The target is a tail assembly protein, or possibly one domain of it.

Target sequence: MIITTKDLQPVSYCARGARRWFAEHGLDWSKFVFEGLPEEDILATGDPMAIKLVEEARRRAAEEDK

Starting antibody Fv, with heavy and light chains each numbered sequentially: VH: DVKLVESGGGLVKLGGSLKLSCAASGFTFNEYDMSWVRQTPEKRLELVATIAGGGSYIYHPDTMKGRFTISRDNAKNTLYLQMSSLKSEDTALYYCARLIIDSEDDEDYWGQGTTLTVSS VL: DVVMTQTPLSLPVSLGDPASISCRSSQSVLNYFGDNALHWYLQKPGQSPKLLIYKASNRASGVPDKFSGSGSGTDFTLKISRVEAEDQGVYFCSQTRYSPITFGGGTKLEIK

Backbone model:
């Protein structure tokens, strides 16, 4: 599943905090802003916020399929 | 003060190659995306390519695919554009720029540009 | 690619009169953070482009308050309340919502 900037707001990330978090974990912020990133890349950070982000994105995607 | 200085432009024959450089100063270079933007003789602005601060992510219009390679040397604070197989439509003023990209950006910077002329 | 359409292409104005320039994008440039990723530049003769307005309505540092930007989504307007000689040049809009970044065709503002 591709995680995009759409998925940041439900987990209370602001752009400033998320940009820094991406940089700290070796994730490319510009690629995320324009294309999104696979959930596998985000989960590979091992960070609890990555898990929270991906879980909320999965929940949202399941709701949209209804 | 942020300063961007392009160099390497000149007169090149059809099918030739040229490498542009941009010396950057006044900011932490490796933290910012850097772009080449060209201005045609008709004064239209076109993105040539952008490279992310770490150098691992590059994007460009489909029309720029295959002939131009953007790169950066963060140790030298320098942005590059390798151009090959040059065509007459590549005649333009080439700007080095640090463009506004995301919600935290409130400034951008452009160099003075370096001219490429492609002749037959 | 997102197409940015500016009108008019040429804008002659009398000294001291207001001016208005339109920019339309082929798709919404509103991003997920609630910002319209639409920016305005002025390129004075012989100079590089300079940022005038960012995110549709914010004046860049040092830009006089006679310049104002408005609009959202796909339709944007730059207004100049009183045109002076130093305001002459080419005005560009650009969008940064989608890759690749794209620019409008430009509007040349001249004192008639």
């Amino acid at each position: 599943m591709i995680i995009t900037t759409k998925d940041l707001q439900p987990v209370s990330y602001c752009a400033r905090g998320a940009r820094r978090w991406f940089a700290e974990h070796g994730l490319d912020w510009s690629k995320f802003v324009f294309e999104g990133l696979p959930e596998e890349d985000i989960l590979a950070t091992g960070d609890p916020m990555a898990i929270k982000l991906v879980e909320e994105a999965r929940r949202r995607a399941a709701e949209e399929d209804k | 003060d942020v300063k961007l200085v392009e160099s390497g432009g000149g007169l090149v024959k059809l099918g030739g190659s040229l490498k542009l450089s941009c010396a950057a100063s006044g900011f932490t270079f490796n933290e910012y995306d850097m772009s080449w933007v060209r201005q045609t003789p008709e004064k239209r602005l076109e993105l040539v390519a952008t490279i992310a601060g770490g150098g691992s992510y590059i994007y460009h219009p489909d029309t720029m695919k295959g002939r131009f390679t953007i790169s950066r040397d963060n140790a030298k604070n320098t942005l590059y554009l390798q151009m090959s197989s040059l065509k007459s439509e590549d005649t333009a003023l080439y700007y080095c720029a640090r463009l506004i990209i995301d919600s935290e950006d409130d400034e951008d910077y452009w160099g003075q540009g370096t001219t490429l002329t492609v002749s037959s | 690619d997102v197409v940015m359409t500016q009108t008019p292409l040429s804008l002659p104005v009398s000294l001291g009169d207001p001016a208005s320039i339109s920019c339309r994008s082929s798709q919404s440039v509103l991003n997920y953070f609630g910002d319209n990723a639409l920016h305005w530049y002025l390129q004075k003769p012989g100079q590089s482009p300079k940022l005038l307005i960012y995110k549709a309505s914010n004046r860049a540092s040092g830009v006089p308050d006679k310049f104002s930007g408005s609009g959202s989504g796909t339709d944007f307007t730059l207004k100049i309340s009183r045109v002076e000689a130093e305001d002459q040049g080419v005005y560009f809009c650009s969008q940064t919502r989608y890759s690749p970044i794209t620019f409008g065709g430009g509007t040349k503002l001249e004192i008639k």

All structures and binding outcomes described here are computed predictions, not measurements.

Design 1 combines heavy Y57H in CDR-H2 with light Y32R in CDR-L1. The starting antibody, which is the first incumbent, has no reliable placement on the target, so neither tyrosine has known contacts. Predicted binding is weaker. The variant's position is also uncertain, leaving the effects of the smaller ring and the added positive charge unexplained.

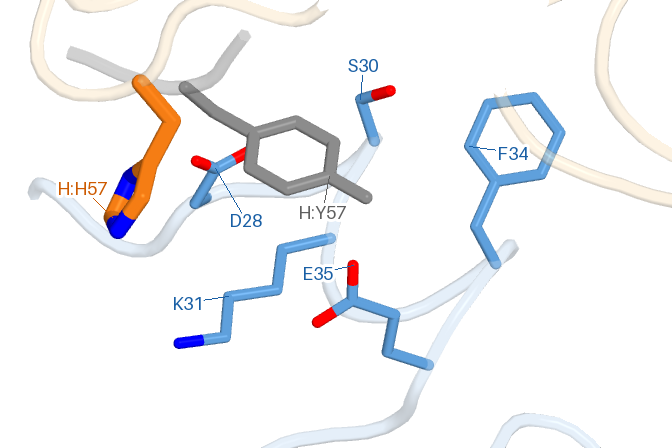
Heavy Y57H near target Asp28, Ser30, Lys31, Phe34 and Glu35, with the old side chain in gray, the new one in orange and target residues in blue. Here and below, any dashes link polar atoms that lie close in one sampled model; the description keeps to bonds found in a majority of the models.

Design 2 makes heavy D33S in CDR-H1, heavy S103N in CDR-H3 and light S99D in CDR-L3, again at positions without established partners. Together they weaken predicted binding. One carboxylate is removed and another added, but no dependable complex emerges to show which change matters.

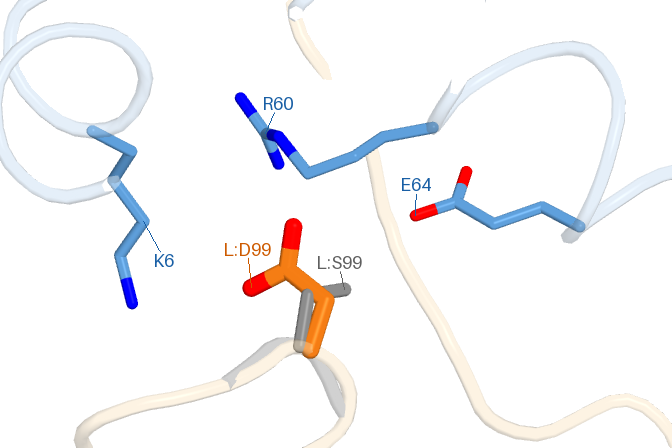
Light S99D with target Lys6, Arg60 and Glu64, the old binder overlaid on the new pose.

In design 3, heavy A52Q and S56K in CDR-H2 accompany light F33Y in CDR-L1. The original contacts are unknown. The result is weaker predicted binding. All three side chains are larger and can form hydrogen bonds, yet the binding mode remains unresolved.

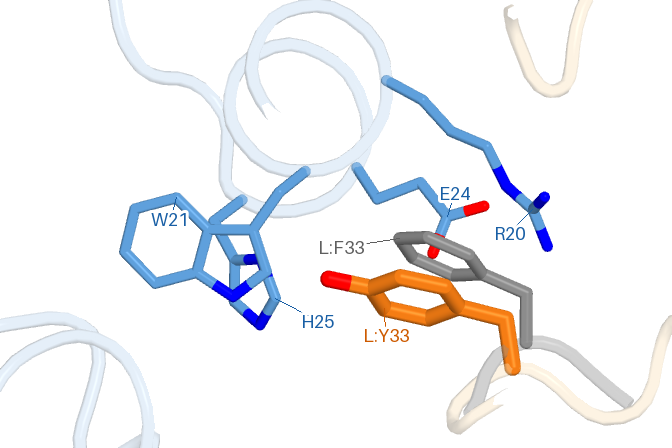
Light F33Y with target Arg20, Trp21, Glu24 and His25, the old binder overlaid on the new pose.

Design 4 tests heavy Y57V alone, replacing a tyrosine whose partners are undefined. Predicted binding weakens, and the placement stays uncertain. Since this is the only substitution, the loss suggests that small, branched valine lacks something the aromatic side chain supplies.

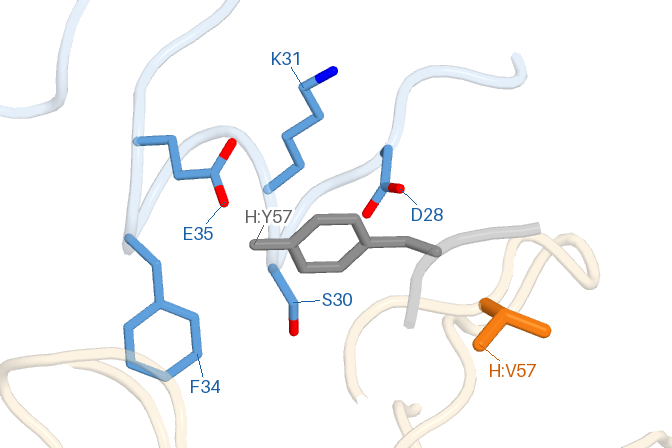
Heavy Y57V near target Asp28, Ser30, Lys31, Phe34 and Glu35.

Design 5 pairs light F33A with light S99L, neither at a position with assigned contacts. Predicted binding is essentially unchanged, so the starting antibody remains the incumbent. Without a trustworthy structure, removing a ring and adding a leucine could be individually neutral or could offset each other.

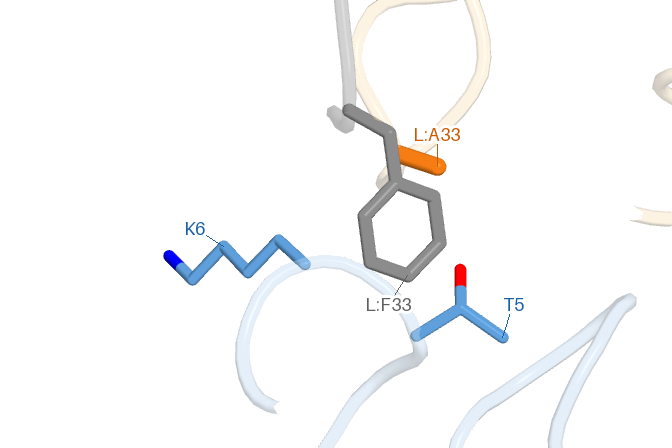
Light F33A with target Thr5 and Lys6, the old binder overlaid on the new pose.

Design 6 replaces two acidic residues of unknown role through heavy E31S in CDR-H1 and heavy D102F in CDR-H3. Binding is predicted to be weaker. The loss of negative charge may contribute, although no credible pose is available to support that reading.

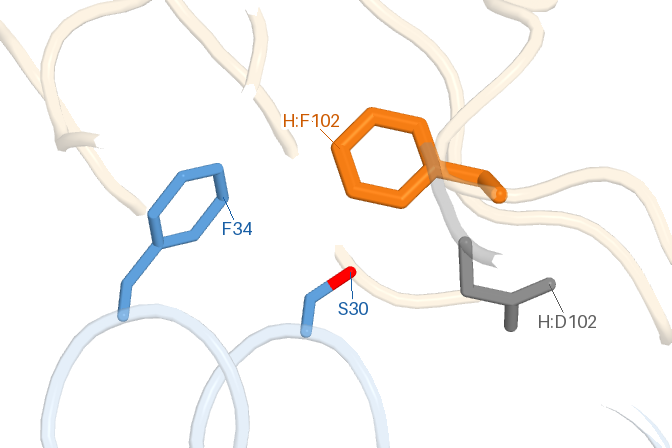
Heavy D102F with target Ser30 and Phe34, the old binder overlaid on the new pose.

Design 7 combines heavy Y59I in CDR-H2 with heavy D102W, both at positions whose partners are undetermined. Predicted binding is again weaker, and the complex is unresolved. Both designs with an aromatic residue at heavy 102 fare poorly, but each includes a second substitution.

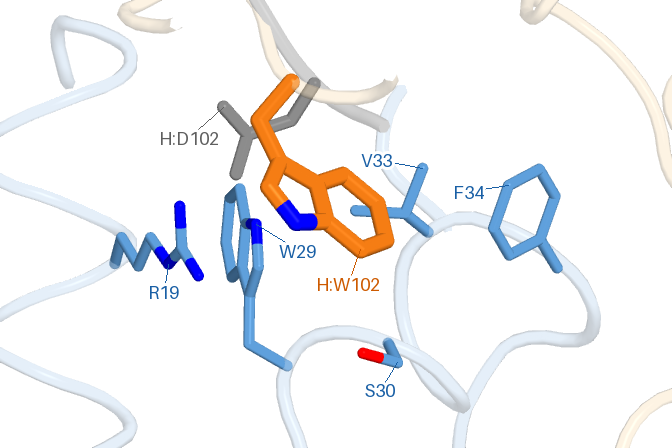
Heavy D102W near target Arg19, Trp29, Ser30, Val33 and Phe34.

Design 8 carries heavy A52L, heavy E104D in CDR-H3 and light Y98W in CDR-L3. No contacts can be assigned to the original residues. This set weakens predicted binding. It enlarges two side chains and shortens an acidic one, with no settled pose to separate their effects.

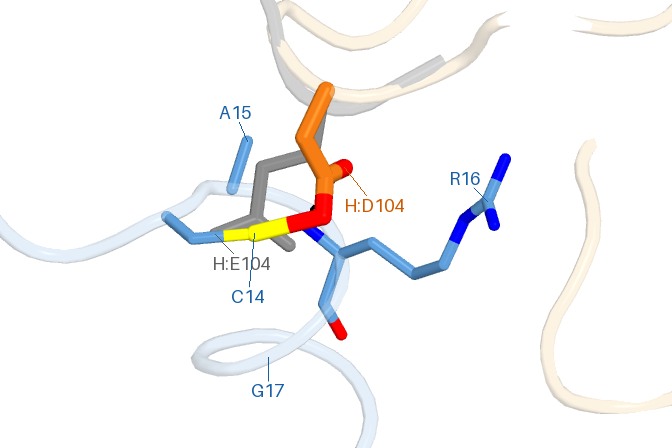
Heavy E104D with target Cys14, Ala15, Arg16 and Gly17, the old binder overlaid on the new pose.

Design 9 introduces only heavy Y57G, at the tyrosine whose contacts are still undefined. Predicted binding is weaker than the incumbent's, and the antibody remains poorly located. Glycine removes the side chain and loosens the backbone; together with the histidine and valine results, this suggests a preference for tyrosine.

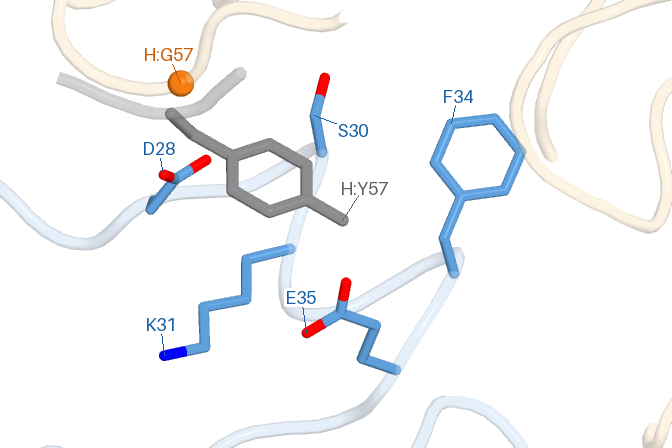
Heavy Y57G near target Asp28, Ser30, Lys31, Phe34 and Glu35.

Design 10 combines heavy A52S with light F33A and N36T in CDR-L1, all without established contacts beforehand. Predicted binding is stronger, and this design becomes the incumbent. The antibody now adopts a defined pose, in which heavy Ser52 hydrogen bonds to Asp28 in a target loop. Light Ala33 grazes target Thr5 and Lys6, while light Thr36 makes no persistent contact.

A small hydroxyl group suits the Asp28 carboxylate, whereas the bulkier glutamine and leucine tried at heavy 52 appeared in designs with weaker predicted binding. The serine is thus a plausible contributor, but no variant isolates it.

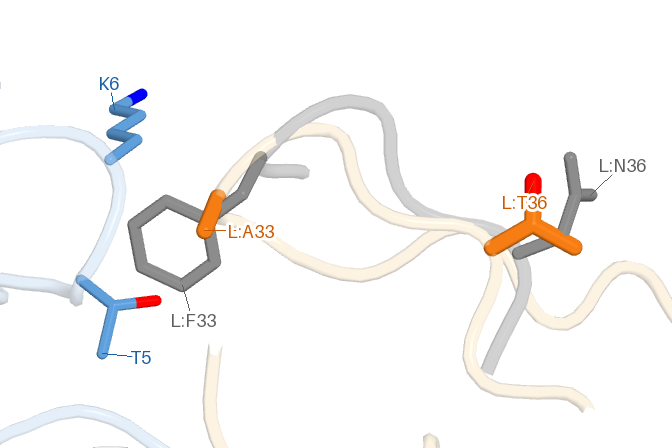
Light F33A and N36T with target Thr5 and Lys6, the old binder overlaid on the new pose.

Design 11 makes heavy Y57I in the new incumbent, where the tyrosine lies against target Asp28 and Lys31. Predicted binding is much weaker, and the defined pose is lost. The broad ring probably covers the aliphatic stem of Lys31 and the adjacent surface in a way that isoleucine, like histidine, valine and glycine, cannot reproduce.

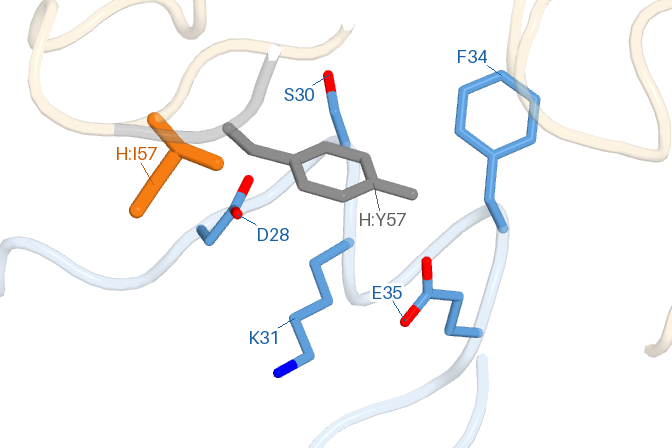
Heavy Y57I near target Asp28, Ser30, Lys31, Phe34 and Glu35.

Design 12 introduces heavy S52P and light R97P. In the incumbent, heavy Ser52 hydrogen bonds to target Asp28, and light Arg97 in CDR-L3 hydrogen bonds to the backbone of target Phe34. The pair sharply weakens predicted binding and leaves no reliable placement. Proline cannot donate a hydrogen bond and restricts loop geometry, so either substitution could be responsible.

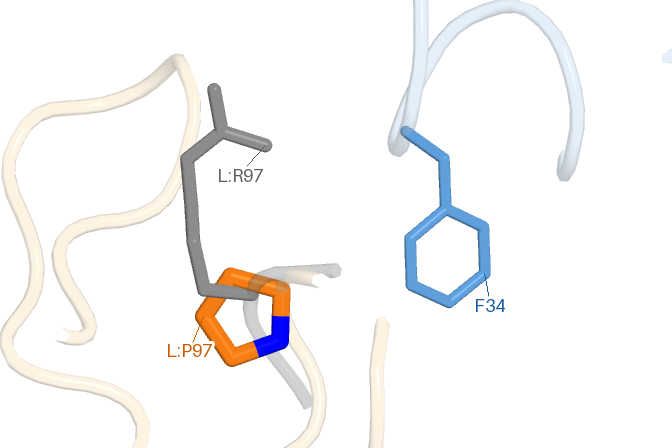
Light R97P with target Phe34, the variant overlaid on the earlier design's pose.

Design 13 pairs heavy I101L with light Y98A. Heavy Ile101 in CDR-H3 rests against target Phe34, which light Tyr98 only brushes. Predicted binding is stronger, and both substitutions enter the incumbent. Heavy Leu101 contacts Ser30 and Val33 as well as Phe34 along one target helix, while light Ala98 keeps a marginal contact with Phe34. Leucine branches farther from the backbone and may fit this largely hydrophobic patch better, though removal of the tyrosine could also help.

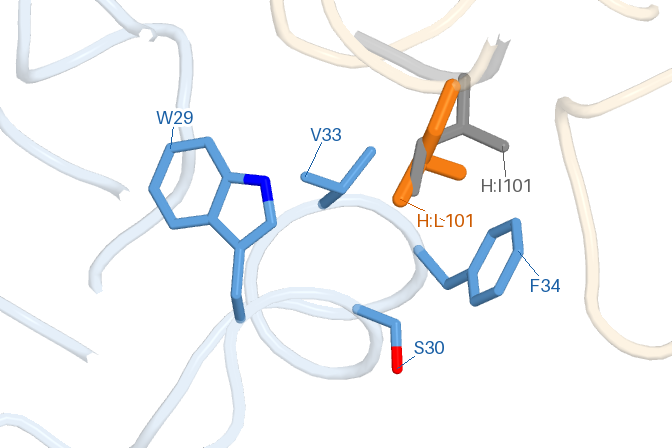
Heavy I101L near target Trp29, Ser30, Val33 and Phe34.

Design 14 combines heavy Y59K, heavy E104M and light R97K. Heavy Tyr59 has slight contact with target Ser30 and Lys31, and light Arg97 hydrogen bonds to the target Phe34 backbone. Heavy Glu104 sits against target Cys14, Ala15 and Arg16, hydrogen bonding to the backbone of the latter two and forming a salt bridge with Arg16.

Predicted binding is far weaker, and the antibody can no longer be placed with confidence. Methionine cannot replace the glutamate's polar network, making it a likely cause. A lysine near target Lys31 and the loss of the arginine's guanidinium group may also contribute.

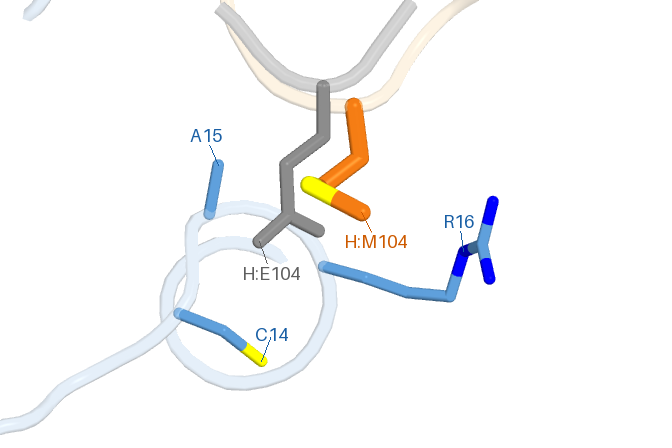
Heavy E104M near target Cys14, Ala15 and Arg16.

Design 15 makes heavy D33V and light S99A. The aspartate hydrogen bonds to target Ser30, and the light-chain serine lies against target Phe34. Weaker predicted binding follows. Heavy Val33 still touches Ser30 but cannot hydrogen bond to it, while light Ala99 preserves the Phe34 contact. Loss of the carboxylate is the likelier explanation, consistent with the serine at heavy 33 in design 2, although neither design isolates that position.

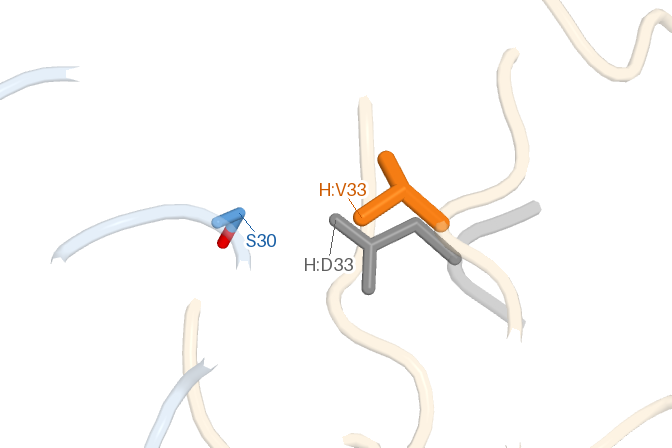
Heavy D33V near target Ser30.

Design 16 tests heavy D33E alone, changing the aspartate that hydrogen bonds to target Ser30. Predicted binding is much stronger, and the design replaces the incumbent. Heavy Glu33 forms a salt bridge with target Arg19 while resting against Ser30. The extra methylene probably lets the carboxylate reach the arginine, which neither the shorter aspartate nor uncharged serine or valine can pair with as well.

Nearby contacts also shift. The heavy Glu31 backbone gains a hydrogen bond to target Arg19, heavy Tyr32 loses its hydrogen bond to that residue, and heavy Glu104 loses the one to the target Ala15 backbone.

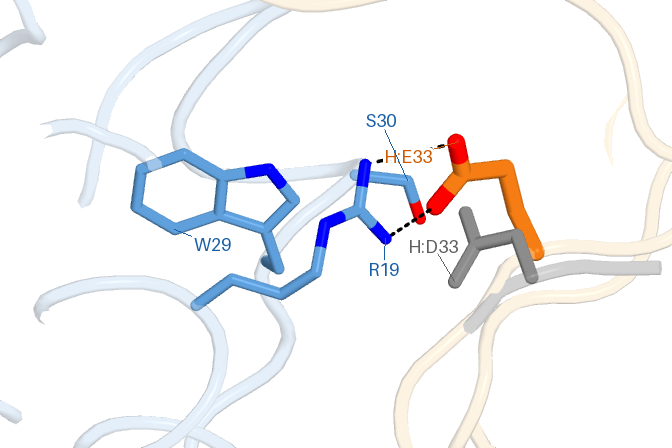
Heavy D33E near target Arg19, Trp29 and Ser30.

Design 16 is the best overall, carrying heavy D33E, A52S and I101L with light F33A, N36T and Y98A. Its predicted binding is far stronger than that of the starting antibody, and its modelled interface is of moderate confidence.

Final sequence: VH: DVKLVESGGGLVKLGGSLKLSCAASGFTFNEYEMSWVRQTPEKRLELVATISGGGSYIYHPDTMKGRFTISRDNAKNTLYLQMSSLKSEDTALYYCARLILDSEDDEDYWGQGTTLTVSS VL: DVVMTQTPLSLPVSLGDPASISCRSSQSVLNYAGDTALHWYLQKPGQSPKLLIYKASNRASGVPDKFSGSGSGTDFTLKISRVEAEDQGVYFCSQTRASPITFGGGTKLEIK

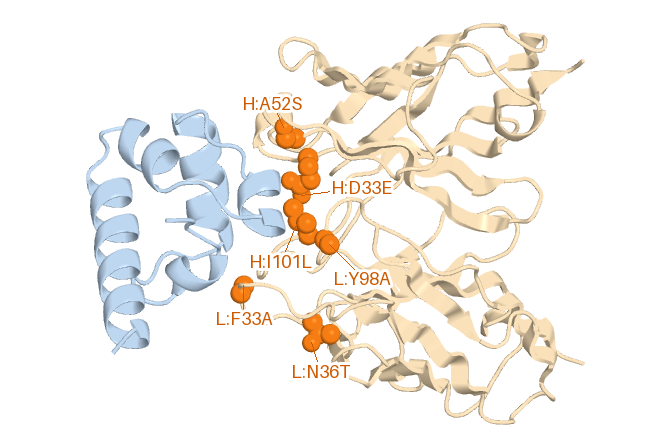
The final complex, with the target in pale blue, the binder in pale orange and side chains that differ from the start as orange spheres.

The predictions favor acidic heavy-chain side chains facing the target helix that carries Arg16 and Arg19. Heavy Glu33, Asp102 and Asp105 all form salt bridges with Arg19, and heavy Asp102 also hydrogen bonds to target Trp29. Heavy Glu104 engages both the charge and the backbone of Arg16. Reach appears to matter as well as charge, most clearly in the advantage of glutamate over aspartate at heavy 33.

Around target Asp28 and Lys31, the predictions favor tyrosine at heavy 57 and, less certainly, a small hydrogen-bond donor such as serine at heavy 52. Heavy Tyr59 adds a hydrogen bond to the Lys31 backbone. Target Phe34 centers a hydrophobic patch that suits leucine at heavy 101, with further packing from heavy Tyr59 and light Ser99 and Ile101, while light Arg97 bonds to its backbone. At the periphery, light Tyr32 rests on target Thr4 and Glu35, and the light Ala33 backbone hydrogen bonds to target Thr5. Alanine suffices at light 33 and 98.

The clearest change to avoid is replacing heavy Tyr57 with a smaller or aliphatic residue. On the less direct evidence of combined substitutions, the predictions also disfavor removing the acids at heavy 31, 33, 102 or 104, placing bulk or proline at heavy 52, and replacing heavy Tyr59 or light Arg97.